# Changes to a minibinder against hedgehog galectin

The target was galectin from *Erinaceus europaeus*.

Target sequence: MAQTSSSVHVPYVIPLPNGIDLGGVVKIRGTVPQFSDRFIVDLMCSMGQDPDIALHFNPRFDQNKVVFNIRKNGSWGTEEFGQGFPFRHGQAFEIMIIADQQGFKVVIGDQKYHHFRYRIPLSEVSRLGVSGNVMLESVNIF

Starting binder: QEERDFSASERTLRELLEIFEQKSGDYLRILYLFFSDDDEDDPEFRERLLAKFIRVAEAYREAFRLFRRLEREQR

The two are predicted to dock like this:
């Protein structure tokens, strides 16, 4: 009866007390609900009410695009967009975010998707969050 | 259940194998995806991931050696 509960509660936030090493991987498995408009994966830098965000990863079904950004000192940076929209309503997914020397390599399913260069140093990442309209099955950091 | 300690050791080894399979499989998938990438900005990326894979394999090997030693000592 172990894994039938794929109900990791969303919003989901965990501390990363040792941050993310170079070559470190954040792996997220979930399912997109039938009427999802958006969901979010954030790599955050602090605990506060409006933390800096080193990576904001935001699939938007209502705009048919995946937005990448940072948030710094209460302001959003310039958006980047991934190529294509590799999510479907009702479909399970797997996202891997891999810390490279120069940025995050993002893999969705078995496909390279985007390389998001650091605008906030990797060393400042201390929390991971998953929010929005998504059913979360697991988060693994290795 | 005289075999409880042995059975507990089997559960532990099985758990380690599952962790090994999960982590090593993920590292190998990443290495495969980026096999031919010309990564001028991080030429050590593949070596870094390979090193992590090797460390996982080494940890599993050490656990297995310990398990085999304990089996021999029980006879």
């Amino acid at each position: 009866m172990a894994q039938t509960s794929s109900s990791v509660h969303v919003p989901y936030v965990i501390p990363l007390p040792n941050g993310i090493d170079l070559g470190g991987v954040v792996k997220i498995r979930g399912t997109v609900p039938q009427f999802s408009d958006r969901f979010i994966v954030d790599l955050m830098c602090s605990m506060g009410q409006d933390p800096d965000i080193a990576l904001h990863f935001n699939p938007r079904f209502d705009q048919n695009k995946v937005v990448f950004n940072i948030r710094k000192n209460g302001s959003w940076g310039t958006e980047e967009f991934g190529q294509g929209f590799p999510f479907r309503h009702g479909q399970a997914f797997e996202i891997m975010i891999i810390a490279d020397q120069q940025g995050f390599k993002v893999v969705i399913g078995d496909q390279k998707y985007h390389h998001f260069r650091y605008r906030i140093p990797l060393s400042e990442v201390s929390r991971l969050g998953v929010s929005g309209n998504v059913m979360l099955e697991s988060v693994n950091i290795f | 259940q005289e075999e409880r300690d042995f059975s507990a050791s089997e559960r532990t080894l099985r758990e380690l194998l599952e962790i090994f399979e999960q982590k090593s499989g993920d590292y190998l998938r990443i290495l495969y995806l980026f096999f031919s990438d010309d990564d001028e900005d991080d030429p050590e990326f593949r070596e870094r991931l390979l090193a992590k894979f090797i460390r996982v394999a080494e940890a599993y090997r050490e656990a297995f050696r310990l398990f085999r030693r304990l089996e021999r000592e029980q006879r």

All structures and outcomes below were computed with a structural model and remain unverified by experiment.

## D39N/F45W/R48G

D39N/F45W/R48G was predicted to weaken binding relative to the starting design, the first incumbent. Trp45 in helix 2 reached more of the target than Phe45 had, but Gly48 lost target Leu22, and loop residue 39 ceded its salt bridge with target Lys105 to binder Glu40. Glycine may also have destabilized the helix.

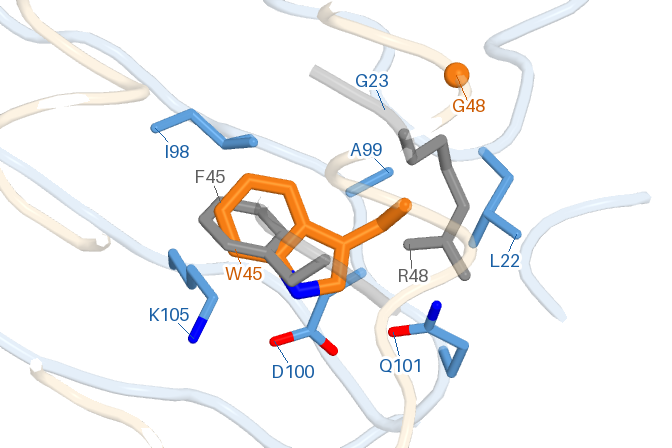
F45W/R48G near target Leu22, Ile98 and Lys105, with old side chains gray, new ones orange and target residues blue. The close-ups each come from a single predicted structure, whose polar contacts are dashed; the discussion ignores those that don't recur across predictions.

## I30V/D39K

With I30V/D39K, predicted affinity fell far below the incumbent's, and the mutant could not be placed reliably. Ile30 in helix 1 had rested on target Val25, Met96 and Ile98. Valine may have underfilled that hydrophobic patch, while binder Lys39 may have repelled target Lys105.

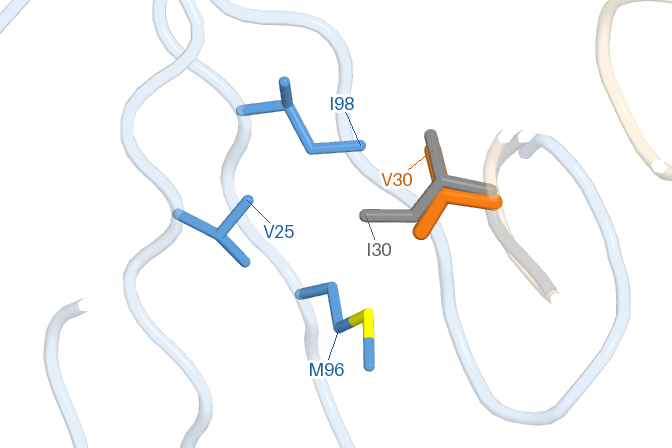
I30V beside target Val25, Met96 and Ile98.

## Q22T/Y27M/D42L

Q22T/Y27M/D42L was flagged for a possible large loss of affinity. Binder Thr22 still grazed target Lys27, and Met27 kept the contact with target Phe142. Leu42 lost the aspartate's packing on target Asp100 and hydrogen bond to the Gln101 backbone. These differences did not readily explain so large a loss.

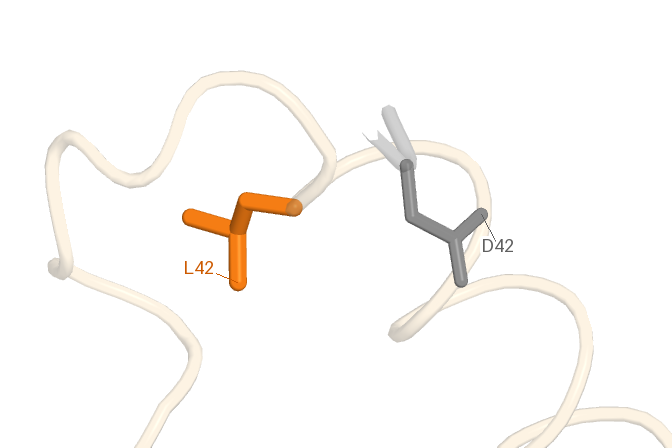
D42L, with the old binder laid onto the new pose and no target residue close enough to draw.

## D26A/F45D/R48L

Once the binder acquired D26A/F45D/R48L, the modelled complex was less stable. Ala26 gave up the salt bridge to target Lys27. Asp45 paired with target Lys105, but left Ile98 and lay near the like charge of Asp100, plausibly a poor trade. Leu48 touched target Leu22 and Gly23.

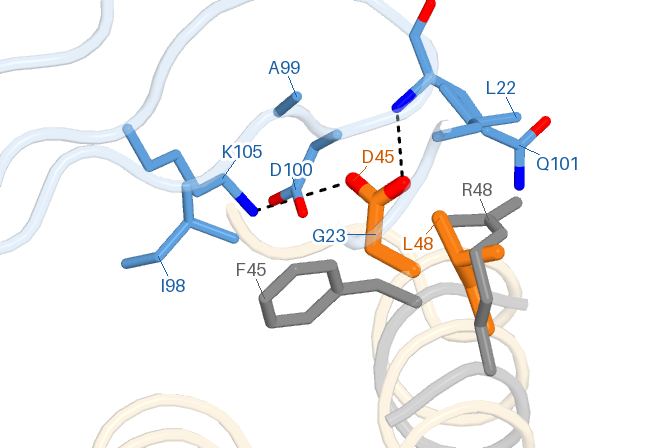
F45D/R48L near target Leu22, Ile98, Asp100 and Lys105.

## L33Y/D42E/F45Y

L33Y/D42E/F45Y appeared in the model to impair binding severely, leaving no dependable pose. Binder Leu33 had contacted target Val107, and Phe45 target Ile98, so the tyrosines may have brought unwanted bulk and hydroxyls to nonpolar surfaces. Glu42 lengthened an acid already close to target Asp100.

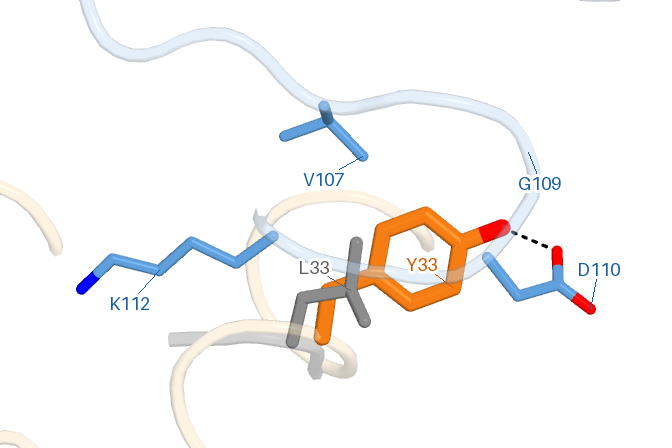
L33Y beside target Val107, Asp110 and Lys112.

## Q22L/F34E

The complex bearing Q22L/F34E was predicted to be far looser than the incumbent's, and its geometry was uncertain. Binder Gln22 had been peripheral, whereas Phe34 had lain against target Lys105, Val107 and Lys112. Glutamate complemented the lysines' charge but probably could not replace the ring's packing.

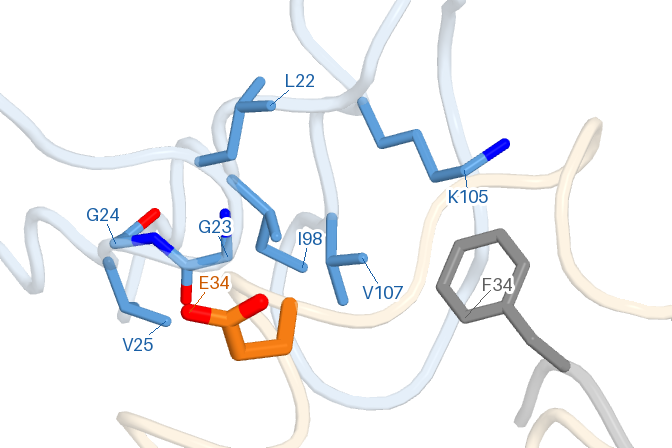
F34E laid onto the earlier pose, with target Val25, Ile98, Lys105 and Val107.

## R29A/D37S/K52Q

R29A/D37S/K52Q greatly weakened predicted binding, and no trustworthy complex emerged. The changes removed the charges behind the salt bridges from binder Arg29 to target Glu94 and Asp110, and from binder Asp37 to target Lys112, which may have oriented the binder. Lys52 had touched target Gly23.

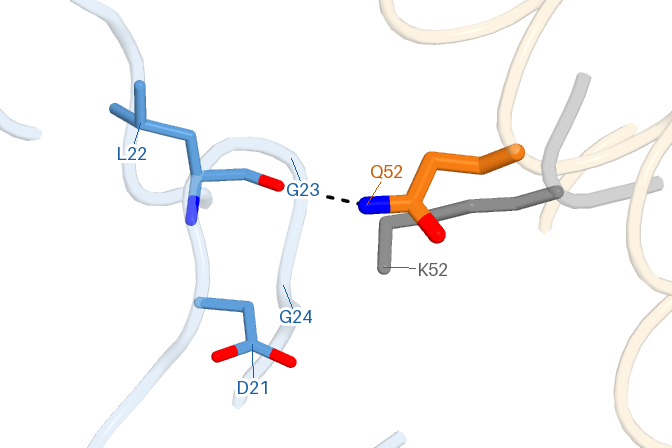
K52Q near target Asp21, Leu22, Gly23 and Gly24.

## R48S/K52N

With R48S/K52N, computed affinity decreased relative to the incumbent. Ser48 still touched target Leu22, and Asn52 added hydrogen bonds to the target backbone at Gly23 and Phe142. However, binder Asp42 lost its hold on target Asp100 and Gln101. Removing positive charge near the target's acidic loops may have contributed.

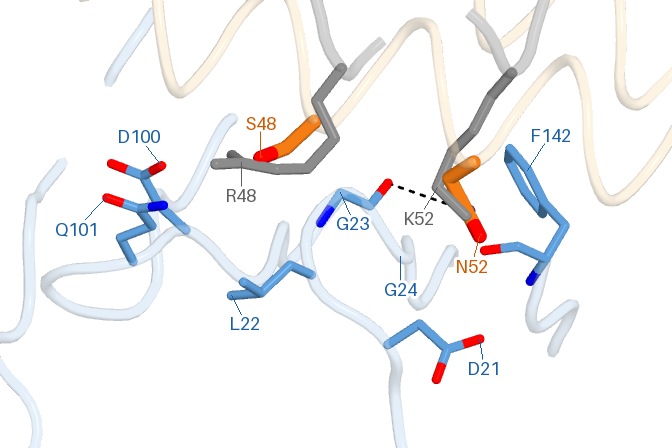
R48S/K52N near target Asp21, Leu22, Gly23, Asp100 and Phe142.

## I30F/D39G

I30F/D39G was flagged for a possible affinity loss in the model. Phe30 met the same target residues as isoleucine, Val25, Met96 and Ile98, so its bulk found no new partner. Gly39 lost target Lys105, which paired with binder Glu40 instead. The contacts did not single out a cause.

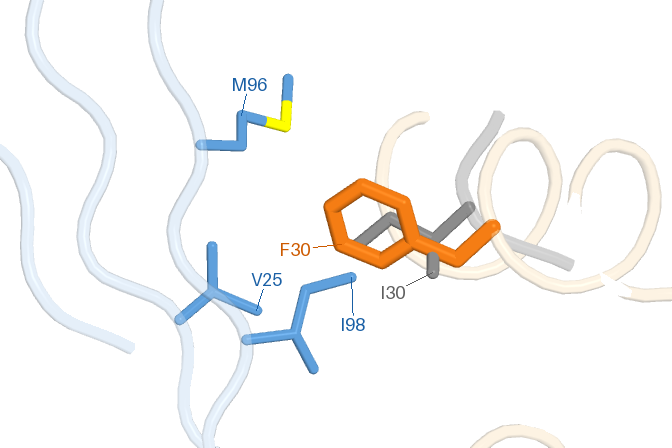
I30F beside target Val25, Met96 and Ile98.

## I30T/F34V

With I30T/F34V in place, the complex was expected to be much less stable, and its arrangement was unresolved. Both helix 1 side chains shrank and one became polar, probably reducing coverage of the hydrophobic surface spanning target Val25, Met96, Ile98 and Val107.

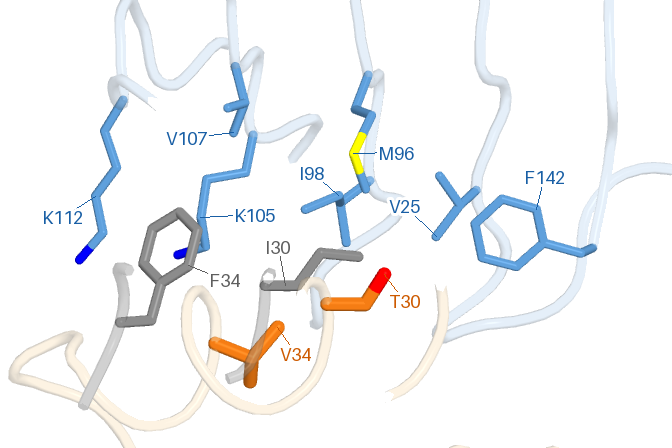
I30T/F34V near target Val25, Met96, Ile98 and Val107.

## L33M/D39R

L33M/D39R appeared to impair modelled binding. Met33 preserved leucine's contacts with target Val107 and Asp110. Arg39 could not continue the salt bridge to target Lys105, and nearby binder Asp41 and Asp42 lost their bonds to target Arg117 and Gln101, suggesting a disturbance around the loop.

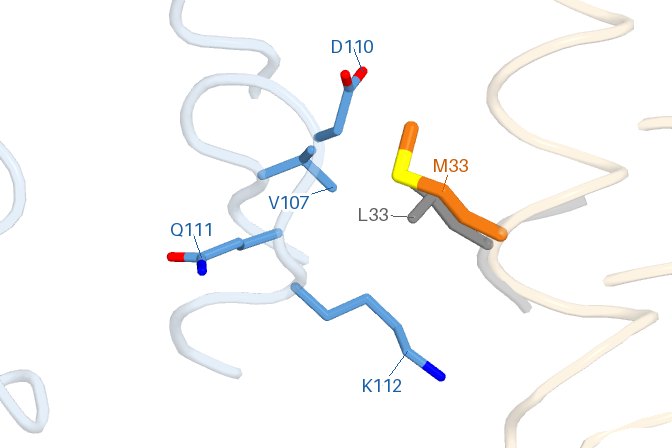
L33M beside target Val107, Asp110 and Lys112.

## K23I/F34W

The complex bearing K23I/F34W was predicted to be tighter, and this mutant became the incumbent. Binder Ile23 settled against target Phe142, which lysine had only brushed. Trp34 offered a larger ring to target Lys105, Val107 and Lys112, plausibly suiting the lysines' aliphatic stems. Binder Tyr27 also gained packing on target Val25 and hydrogen bonds to the Gly23 and Phe142 backbone. Neither change was tested alone.

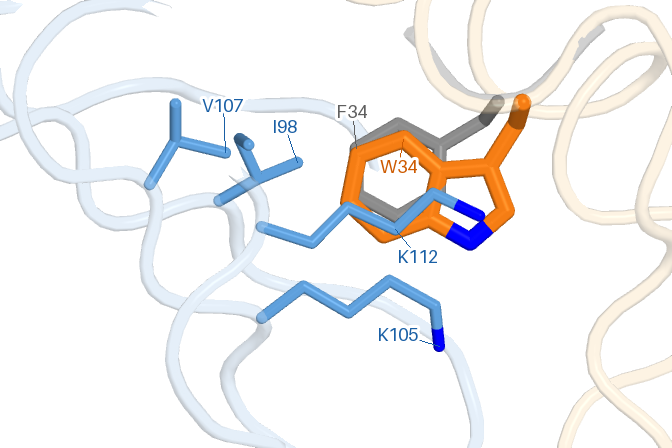
F34W beside target Ile98, Lys105, Val107 and Lys112.

## I23M/Y27Q/L33I

I23M/Y27Q/L33I sharply weakened predicted binding relative to the new incumbent and gave no reliable placement. Binder Ile23 and Tyr27 had both rested on target Phe142, and more flexible replacements may have loosened that cluster. The β-branched Ile33 may also have fitted target Val107 less well.

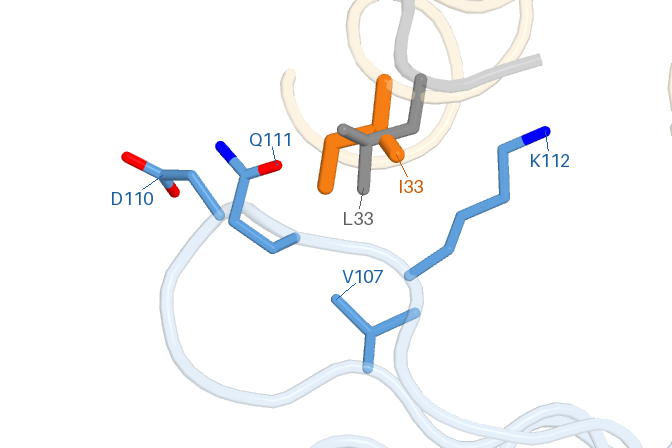
L33I beside target Val107, Asp110 and Lys112.

## D26E/Y27E

With D26E/Y27E, computed affinity dropped steeply and the binding mode was uncertain. Binder Asp26 had paired with target Lys27 while lying near Glu94, a balance that a longer acid may have upset. Glu27 put a charge where an aromatic ring had covered target Val25 and Phe142.

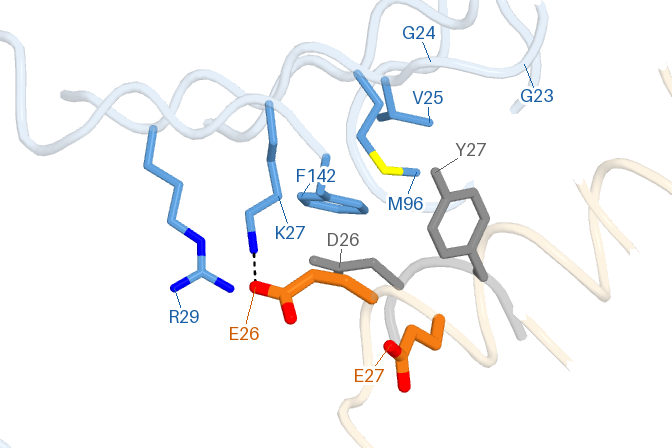
D26E/Y27E near target Val25, Lys27, Met96 and Phe142.

## I30F/L33F/A59E

I30F/L33F/A59E was flagged for a large predicted affinity loss, without a credible pose. The new rings may have crowded helix 1 against target Val25, Ile98 and Val107, consistent with the earlier setback involving I30F. Binder Ala59 had made no lasting target contact.

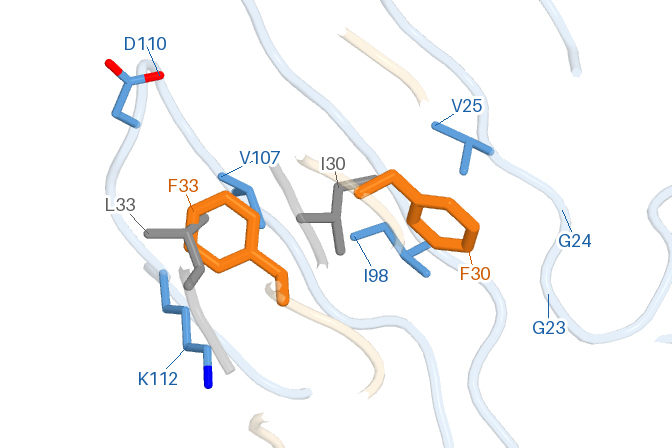
I30F/L33F near target Val25, Ile98, Val107 and Asp110.

## I19T/W34H/D39E

Once the binder acquired I19T/W34H/D39E, the modelled complex was less stable. His34 kept target Lys112 but lost Lys105 and Val107. Binder positions 19 and 39 had no steady partner before or after, making the smaller, more polar ring the likeliest cause.

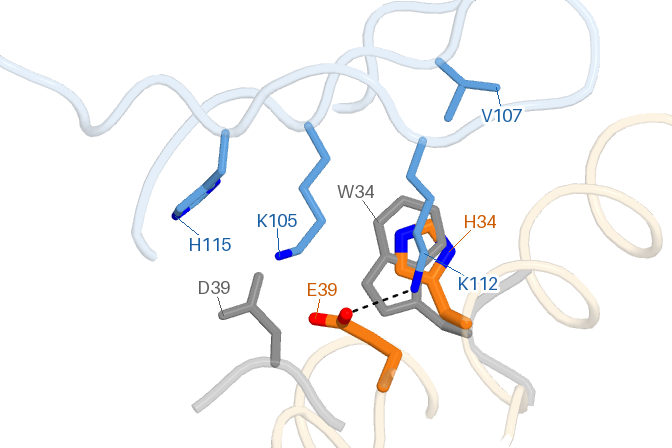
W34H/D39E near target Lys105, Val107, Lys112 and His115.

## I19Q/D39E/D42I

I19Q/D39E/D42I appeared to improve predicted binding, and all three changes joined the incumbent. Binder Gln19 and Glu39 made no persistent target contact. Asp42 had paired with target Lys105 but sat near Asp100, whereas Ile42 only grazed the lysine. Relief of repulsion may have outweighed the lost salt bridge, although the earlier mutant containing D42L had removed the same charge and fared poorly.

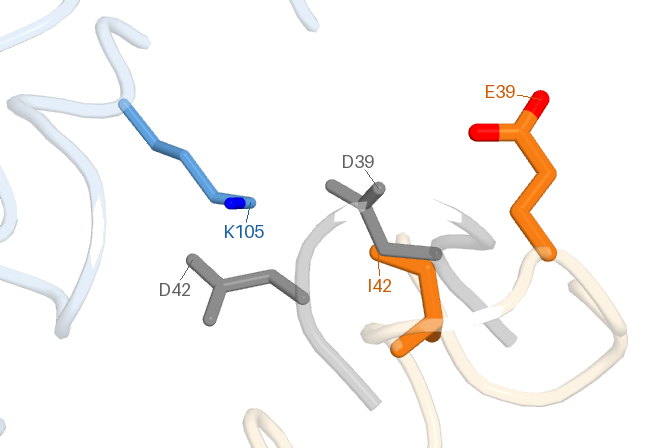
D39E/D42I with target Lys105, the old binder laid onto the new pose.

## I42F/F45Y/R48K

The complex bearing I42F/F45Y/R48K was computed to be far looser than the incumbent's. Phe42 found no stable partner, Tyr45 exchanged target Lys105 for Gly23, and Lys48 touched target Leu22 in place of arginine's salt bridge to Asp100. Binder Ile23 and Tyr27 also lost contacts, suggesting that the disturbance reached helix 1.

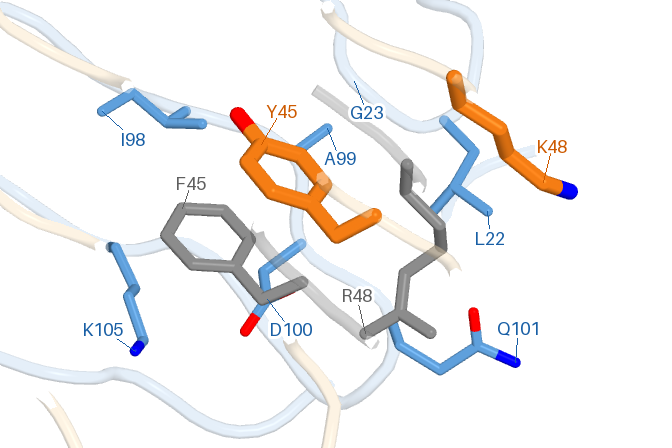
F45Y/R48K near target Leu22, Gly23, Ile98, Asp100 and Lys105.

## E2T/L16D

E2T/L16D left predicted binding about unchanged and was not carried forward. Neither binder position engaged the target steadily before or after. Binder Tyr27 lost its hydrogen bonds and contact with target Val25, perhaps offset by new packing of Leu33 on target Lys112 and Arg48 on target Gly23.

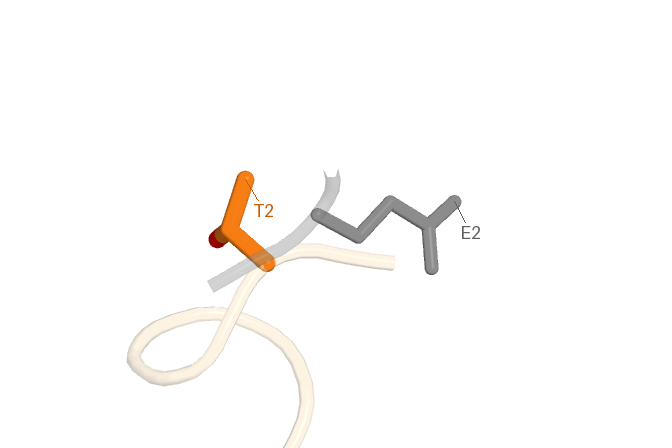
E2T, with the old binder laid onto the new pose and no target residue within drawing range.

## I19Q/K23I/F34W/D39E/D42I

The best design combined I19Q/K23I/F34W/D39E/D42I. It was predicted to bind far better than the starting binder, through a confidently modelled interface.

Final binder: QEERDFSASERTLRELLEQFEQISGDYLRILYLWFSDDEEDIPEFRERLLAKFIRVAEAYREAFRLFRRLEREQR

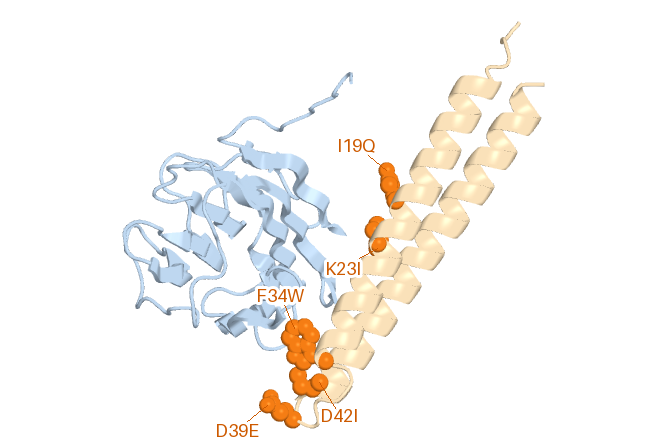
The final complex, with the target pale blue, the binder pale orange and side chains that differ from the start as orange spheres.

The predictions favored a hydrophobic binder face laid across the target's strands, although changes always came in groups and individual preferences remain inferences. Ile23 and Tyr27 covered target Phe142, with the tyrosine also bonding to the target backbone. Medium-sized aliphatic side chains suited position 30, over target Val25, Met96 and Ile98, and position 33, over Val107. A large aromatic ring suited position 34, against target Lys105, Val107 and Lys112, and phenylalanine suited position 45, on Ile98.

Around that core, the predictions favored complementary charges: binder Asp26 with target Lys27, Arg29 with target Glu94 and Asp110, Asp37 with target Lys112, Arg48 with target Asp100, and Lys52 and Arg55 with target Asp21. They disfavored mutants that stripped these charges, put smaller or more polar residues in the core, placed aromatic rings at binder positions 30 or 33, or replaced Tyr27 or Phe45.